Researcher: A lone methionine sits among the many glutamates of this mostly helical site on the probable D-xylose utilization operon transcriptional repressor (gntR) of Paenarthrobacter nicotinovorans. The binder is an antibody Fv.

Target: MDATSKRLTRTTVASQVRDFIVMEIAQGRLPLGAPVREMEIAAQLGTSQTPVREAFRELAALGLLESRIHVGTRVRQLAEKDLVEAVPIRSALEGIAGRLAANNYHKHAEEVRGSFEAMKEVAEGGDRRVFAAASTTFHRSVVRAAENASLLRAWNALGIEVMTILAMASSDIPLDDAAESHRPIVDALEAGDPELAEHALTHHVAAYLPATAHSNGGVDAAVQAS

Starting design: VH: EVQLVESGGGLVQPGGSLKLSCAASGFTFSGYAMNWVRQAPGKGLEWVARIRSSAKSYATYYADSVKDRFTISRDDSKNTAYLQMNNLKTEDTAVYYCARNPYKYISHFDYWGQGTLVTVSS VL: QTVVTQEPSLTVSPGGTVTLTCGSSTGAVTEGYYPNWVQQKPGQAPRGLIGDTYTKHSGTPARFSGSLLGGKAALTLSGVQPEDEAEYYCLLYYGGAWVFGGGTKLTVL

In silico complex, binder last:
Amino acid sequence: MDATSKRLTRTTVASQVRDFIVMEIAQGRLPLGAPVREMEIAAQLGTSQTPVREAFRELAALGLLESRIHVGTRVRQLAEKDLVEAVPIRSALEGIAGRLAANNYHKHAEEVRGSFEAMKEVAEGGDRRVFAAASTTFHRSVVRAAENASLLRAWNALGIEVMTILAMASSDIPLDDAAESHRPIVDALEAGDPELAEHALTHHVAAYLPATAHSNGGVDAAVQAS
Amino acid sequence: EVQLVESGGGLVQPGGSLKLSCAASGFTFSGYAMNWVRQAPGKGLEWVARIRSSAKSYATYYADSVKDRFTISRDDSKNTAYLQMNNLKTEDTAVYYCARNPYKYISHFDYWGQGTLVTVSS
Amino acid sequence: QTVVTQEPSLTVSPGGTVTLTCGSSTGAVTEGYYPNWVQQKPGQAPRGLIGDTYTKHSGTPARFSGSLLGGKAALTLSGVQPEDEAEYYCLLYYGGAWVFGGGTKLTVL
């Protein structure tokens, strides 16, 4: 194996550690504000501390972890303010993603359709955090269908799984209905209609705003019409 | 299976009052906005009132034609929405339907009840 | 006063295609009005067909489709069947309140 192969494998391990930590935060097994220790994560995943440190640096840059010298690393205490700030950005990025994905849908149809069906199945189990992960997988499949690496990088920087958990906390919508609310996105992509797909995603993501942040008009109705 | 069943209709004189009920089953009632829609004999549909879920502090909205006379309410423990109708007028004579908005509060008026008749005449 | 406008009546032959429209007195209809379409057959309760402009309710036949067309919401029936003879109501959202159109009586001849 060459050095490029070995380096890519090490980067893959750090990415796996990052995704594990994000999932632990999203699932509540690693509470907001809780300490996170490199040695414990490394032991838990059966890996060295090097990829764990890399994951910690990446998560700190994303604003999910915070570190203080001599105090340690902890999950950042995320709040409704973070949701209010992030959702409009996510809405714009996913709107663009929908418009681009509509032109590429035939190549990604199985992934997008499959992740939608998985989200519906997970909703039957009633676990909101598991649902948030499935919802994020669906949205990522749409962003991947846009075939724009810069867009995917920008989208990933928003801490989507955690933001989805915060959005679900501000809504009492049943999970079966939350899953079904994604159908207009799939329908728009299947129609191959860029403007319809952009609207469907923008509208859907804007519905994650907490009630206190909504202004009068159509967006407010969208969030609470159920 | 989603079901909505209206009751409480009947004959009342002008100036009288009635309270309608909409009993819901087959879905998580507390997560949905609920609506009343009426249809006068031989006429079209008219939206009357809406009440949002507890997540939105049970916010209420009314058509101008019924504002200050009608009050929509809900009891999530009984899966029931209500329409209190006061100071009834002959133009309030209609079949009253309840209908829900699915999980996004403006997605559909997907399920409707069978209706209950309110007749306001002297 | 906000008015939602529909054609009073339309006629179509079995197997034909017809498009019903829904306009707003406030301007061009967009997805922000959250157009809904409701079917009512004589003597029956209303039935939801389409919400959020395009989205079919469970049980809505494939021949029904929703769209935006020329600044109006539109309901298109392709391959019309005799059982589609009904009254069709459009319903638009105005910041917390809903307003029905006058309904379109569809006759299948």

Modeller: All structures and binding effects here are computed predictions, not measurements. Numbering is sequential along each chain; binder residues are marked VH or VL, and unmarked residues are the target's.

Researcher: Is VH I106F, in CDR-H3, predicted to weaken the interaction?

Modeller: No, it stays equally poor. Neither the start nor this aromatic variant docks convincingly, so there are no reliable contacts to compare.

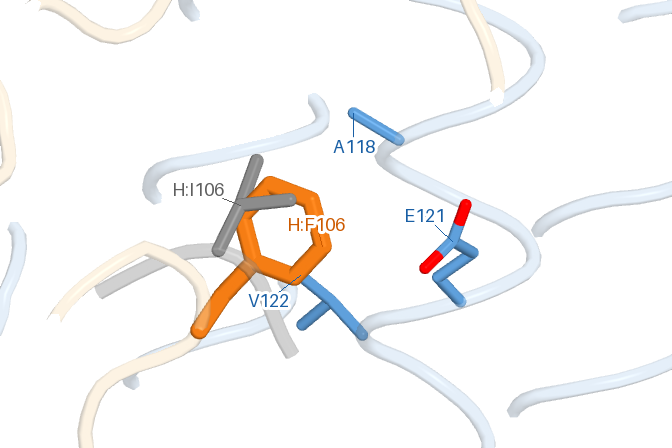
VH I106F near Ala118, Glu121 and Val122, with the old binder overlaid on the new pose, the old side chain gray, the new orange and target residues blue. Dashes in these pictures mark polar contacts in a single prediction; some don't hold up in repeat predictions, and the text doesn't count them.

Researcher: Tell me what VL G32S, in CDR-L1, does to predicted affinity.

Modeller: Leaves it unchanged. Adding a small hydroxyl side chain does not by itself define a binding mode.

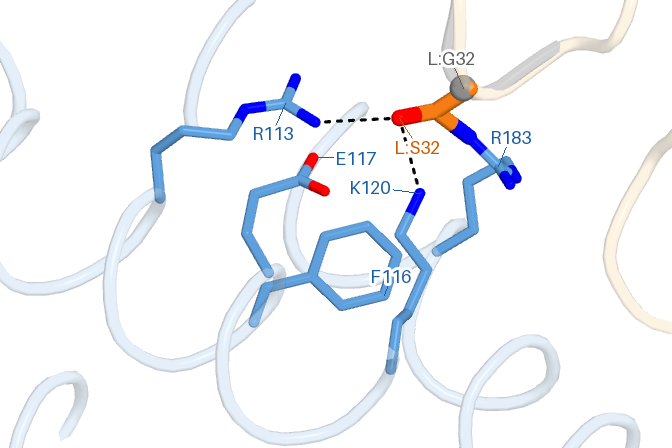
VL G32S near Arg113, Phe116 and Glu117, with the old binder overlaid on the new pose.

Researcher: What is the expected outcome of VH K56N/I106F with VL E31D/G32S?

Modeller: Probably unchanged binding. Even with a CDR-H2 charge removed and a CDR-L1 acid shortened, the placement is uncertain. The start remains the running best.

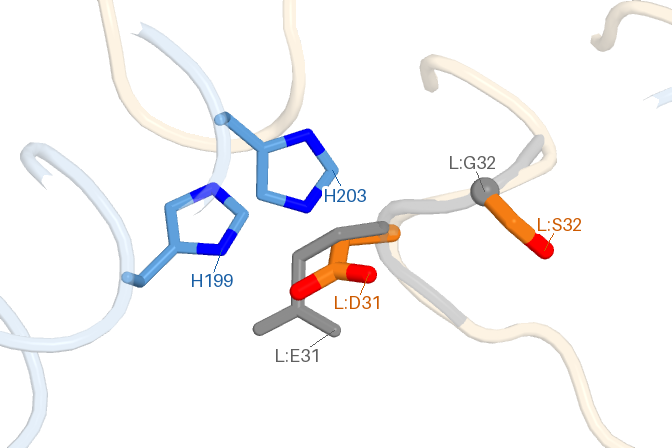
VL E31D/G32S near His199 and His203, with the old binder overlaid on the new pose.

Researcher: Does VH K56N with VL E31D/G32S/D52S weaken the modelled interaction?

Modeller: No, it is predicted to tighten greatly, and this candidate becomes the running best. A defined pose emerges: VL Asp31 forms salt bridges with Arg140 and Arg144 and hydrogen-bonds to Thr137. VL Ser32 hydrogen-bonds to Glu111, and VH Asn56 to Glu124.

VL Ser52, in CDR-L2, makes no lasting contact, though losing an acid may ease repulsion from this acidic site. This candidate also differs from the previous one by keeping VH Ile106, so VL D52S cannot take sole credit.

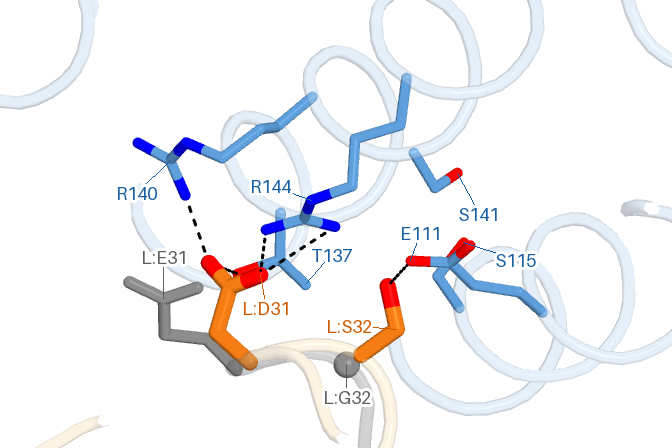
VL E31D/G32S near Glu111, Thr137, Arg140 and Arg144, with the old binder overlaid on the new pose.

Researcher: Tell me what VH N56Y with VL Y93M does to predicted affinity.

Modeller: Lowers it sharply, leaving no credible pose. VH Asn56 bonded to Glu124, and VL Tyr93, in CDR-L3, rested against Ala118. Extra bulk at the first position or the lost ring at the second could be responsible.

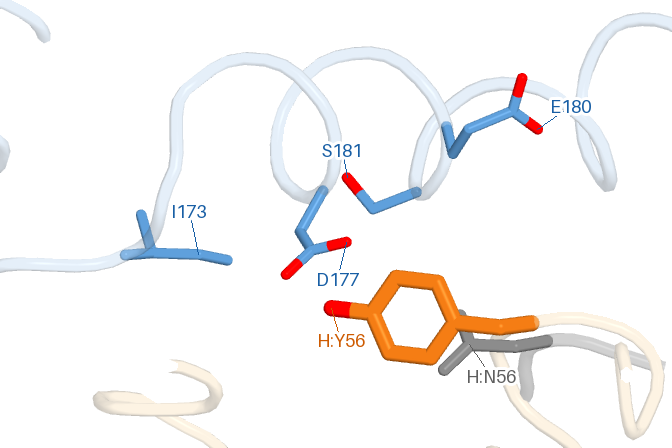
VH N56Y near Ile173, Asp177 and Glu180, with the old binder overlaid on the new pose.

Researcher: What is expected from VH R50H/Y105F/I106Y with VL Y54V?

Modeller: Probably much weaker binding, with no reliable docking. Previously VH Arg50 paired with Glu121, VH Tyr105 hydrogen-bonded to Gln27, and VH Ile106 nestled against Ala118, Glu121 and Val122. VL Tyr54 bonded to Asp19 and leaned on Met23. Removing a charge and both bonding hydroxyls plausibly costs too much.

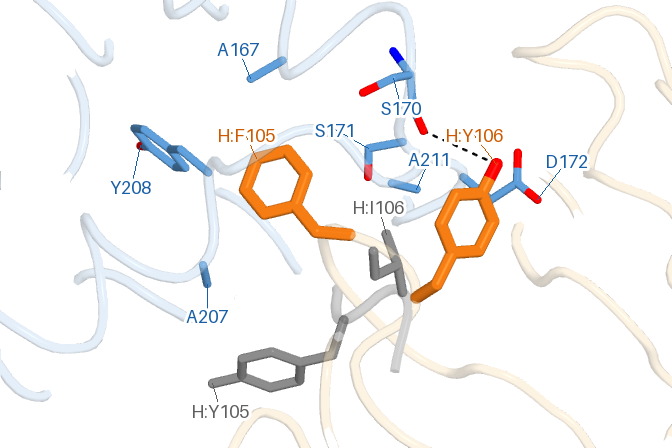
VH Y105F/I106Y near Ser170, Asp172 and Tyr208, with the old binder overlaid on the new pose.

Researcher: Does VH S54K/N101R/I106L with VL T55D weaken the modelled interaction?

Modeller: No, predicted binding tightens, and these mutations are carried forward. In CDR-H3, VH Arg101 reaches Glu121, where asparagine had no stable partner, and VH Leu106 keeps the isoleucine's contacts. VH Lys54 stays unengaged, VL Asp55 grazes Met23 where threonine grazed Arg29, and VH Tyr105 leaves Val130. Added positive charge may suit the glutamates, but no mutation is isolated.

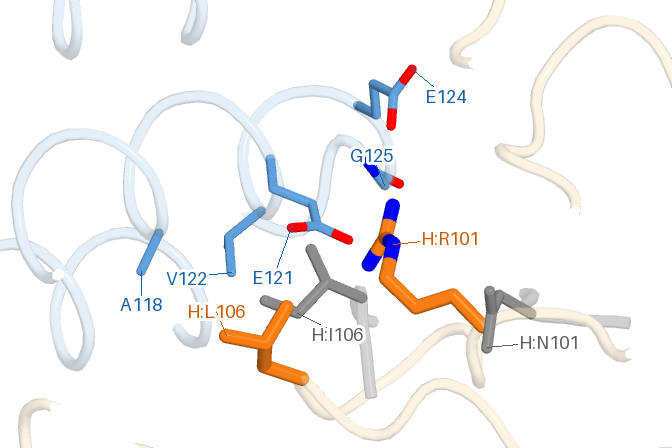
VH N101R/I106L beside Ala118, Glu121 and Val122.

Researcher: Tell me what VL Y93V/Y94R/W98S does to predicted affinity.

Modeller: Lowers it greatly, and the pose becomes doubtful. VL Tyr93 lay against Glu117 and Ala118, hydrogen-bonding to Glu121 and the Glu117 backbone. VL Tyr94 met Glu110, and VL Trp98 brushed Glu121. Stripping these rings from CDR-L3 probably sacrifices both shape and polar bonds.

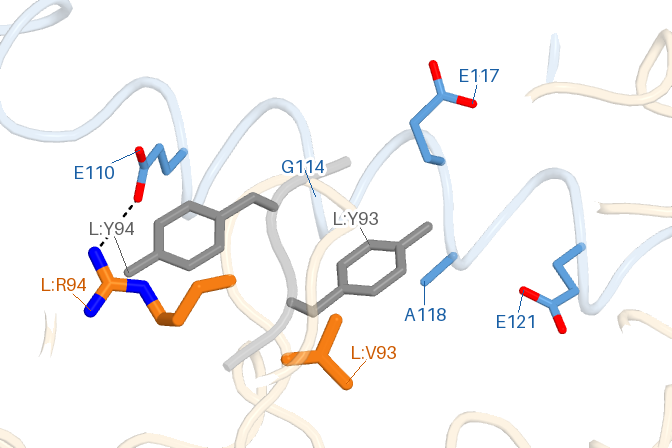
VL Y93V/Y94R beside Glu110, Glu117, Ala118 and Glu121.

Researcher: What is the expected outcome of VH R101H/K104V with VL T30Y/S32K/Y34W?

Modeller: Probably greatly diminished binding, without a trustworthy pose. VL Thr30 and VL Ser32 both hydrogen-bonded to Glu111 and Arg144, while VL Tyr34 sat against Ala118 and Thr137. Larger residues may crowd that network. VH Arg101's contact with Glu121 and VH Lys104's light touch on Asp127 and Val130 are also at stake, so the cause is unresolved.

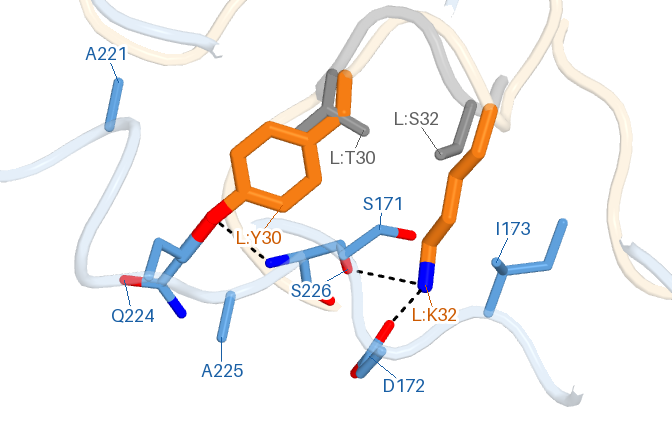
VL T30Y/S32K near Ser171, Asp172 and Gln224, with the old binder overlaid on the new pose.

Researcher: Is VH K54T/A59D/R101N predicted to weaken the interaction?

Modeller: No, it is essentially unaffected, and the running best stands. VH positions 54 and 59, in CDR-H2, remain unengaged. VH Asn101 gives up Glu121 and VH Leu106 loses Val122, while VH Tyr103 gains Gly125 and VH Tyr105 regains Val130. The arginine therefore looks dispensable.

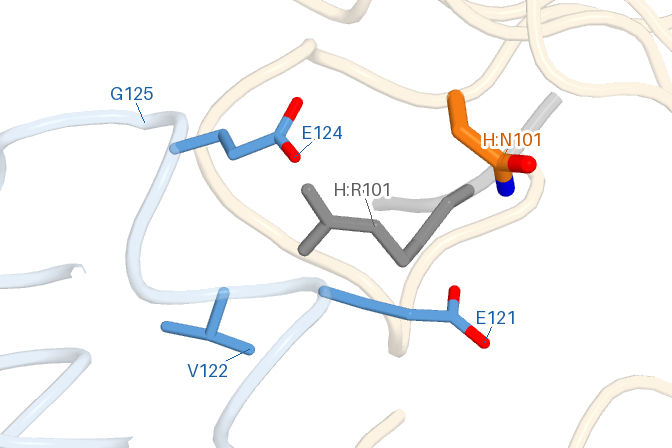
VH R101N near Glu121, Val122, Glu124 and Gly125.

Researcher: Tell me what VH R101I/Y105D/L106F/S107L with VL D55N does to predicted affinity.

Modeller: Raises it, giving a new running best. VH Leu107 replaces an idle serine and takes over Ala118 and Val122 from VH position 106, whose phenylalanine now lies against Met23 and Gln27. Broader hydrophobic coverage may explain the gain, though the mutations come together.

VH Ile101 loses the Glu121 contact, VH Asp105 skims Val130, and VL Asn55 skims Met23 and Arg29. Elsewhere, VH Arg52 gains a salt bridge to Glu117.

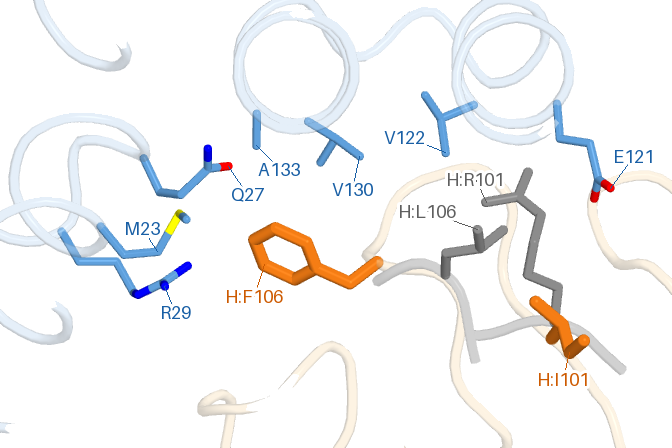
VH R101I/L106F with Met23, Gln27, Glu121 and Val122.

Researcher: What is expected from VH A55K/A59D?

Modeller: Probably unchanged binding, so neither is kept. Where alanine grazed Glu124, VH Lys55 presses against it and forms a salt bridge with Asp176. VH Arg52 adds one with Glu121, and VH Asp59 stays unengaged. The contacts don't explain the lack of gain.

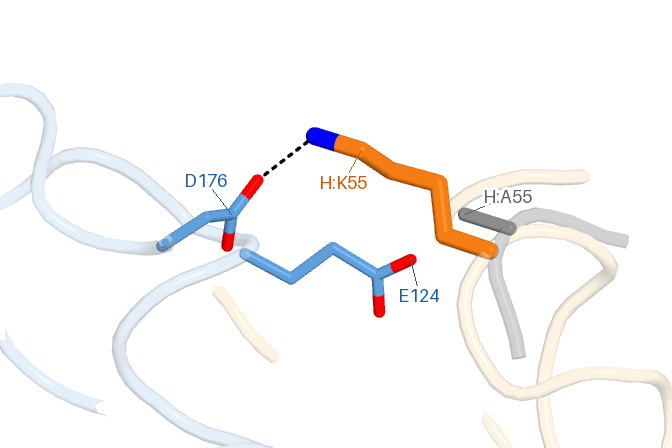
VH A55K near Glu124 and Asp176, with the old binder overlaid on the new pose.

Researcher: Is VH A59D/D105E predicted to weaken the interaction?

Modeller: No, it is about the same, and the running best holds. The longer acid loses a faint Val130 contact, and VH Asp59 again finds no partner. The pose shifts, bringing VH Phe106 onto Val130 and Ala133, and VH Ala55 onto Glu124. Broken bonds from VH Arg52 to Glu117, VL Thr30 to Arg144 and VL Tyr93 to Glu121 may offset that packing.

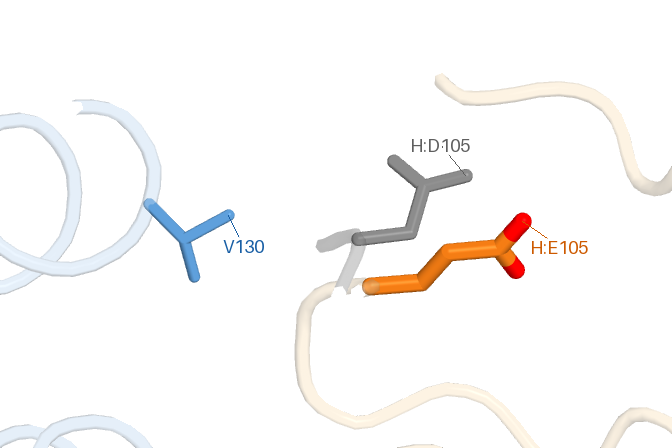
VH D105E near Val130.

Researcher: Tell me what VH A33Y, in CDR-H1, does to predicted affinity.

Modeller: Lowers it. Alanine made no stable contact, whereas tyrosine meets Glu121 and Glu124 and hydrogen-bonds to the Glu121 backbone. The pose moves: VH Tyr61 gains Glu117 and VH Phe106 gains Val130 and Ala133, but VL Asp31 loses its packing against Thr137. The ring may displace a better overall fit.

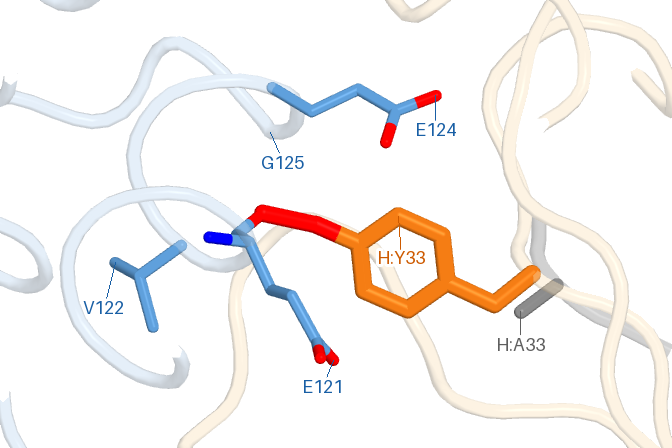
VH A33Y beside Glu121, Val122, Glu124 and Gly125.

Researcher: Which candidate is best overall?

Modeller: The one carrying VH S54K/K56N/N101I/Y105D/I106F/S107L and VL E31D/G32S/D52S/T55N. It is predicted to bind far better than the start, with moderate confidence in its interface.

Final design: VH: EVQLVESGGGLVQPGGSLKLSCAASGFTFSGYAMNWVRQAPGKGLEWVARIRSKANSYATYYADSVKDRFTISRDDSKNTAYLQMNNLKTEDTAVYYCARIPYKDFLHFDYWGQGTLVTVSS VL: QTVVTQEPSLTVSPGGTVTLTCGSSTGAVTDSYYPNWVQQKPGQAPRGLIGSTYNKHSGTPARFSGSLLGGKAALTLSGVQPEDEAEYYCLLYYGGAWVFGGGTKLTVL

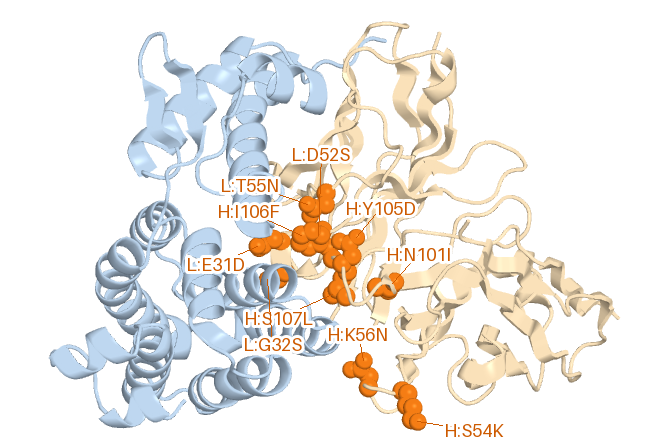
The final complex, with the target pale blue, the binder pale orange and side chains that differ from the start as orange spheres.

Researcher: What does this target want from a binder?

Modeller: The predictions favor compact polar residues in CDR-L1: VL Asp31 facing Arg140 and Arg144, flanked by VL Thr30 and VL Ser32 bonding to Glu111. Along Glu117, Glu121 and Glu124, they favor positive charges and hydrogen-bond donors, namely VH Arg50, VH Arg52, VH Asn56 and VL Tyr93.

Hydrophobic side chains suit the remaining patches, with VH Leu107 over Ala118 and Val122, and VH Phe106 against Met23, although that phenylalanine alone does not help the start. The predictions disfavor a bulky ring at VH position 33, and combinations that enlarge the CDR-L1 residues, strip the CDR-L3 aromatics or replace VH Arg50 and VH Asn56. Extra contacts alone do not ensure better predicted binding.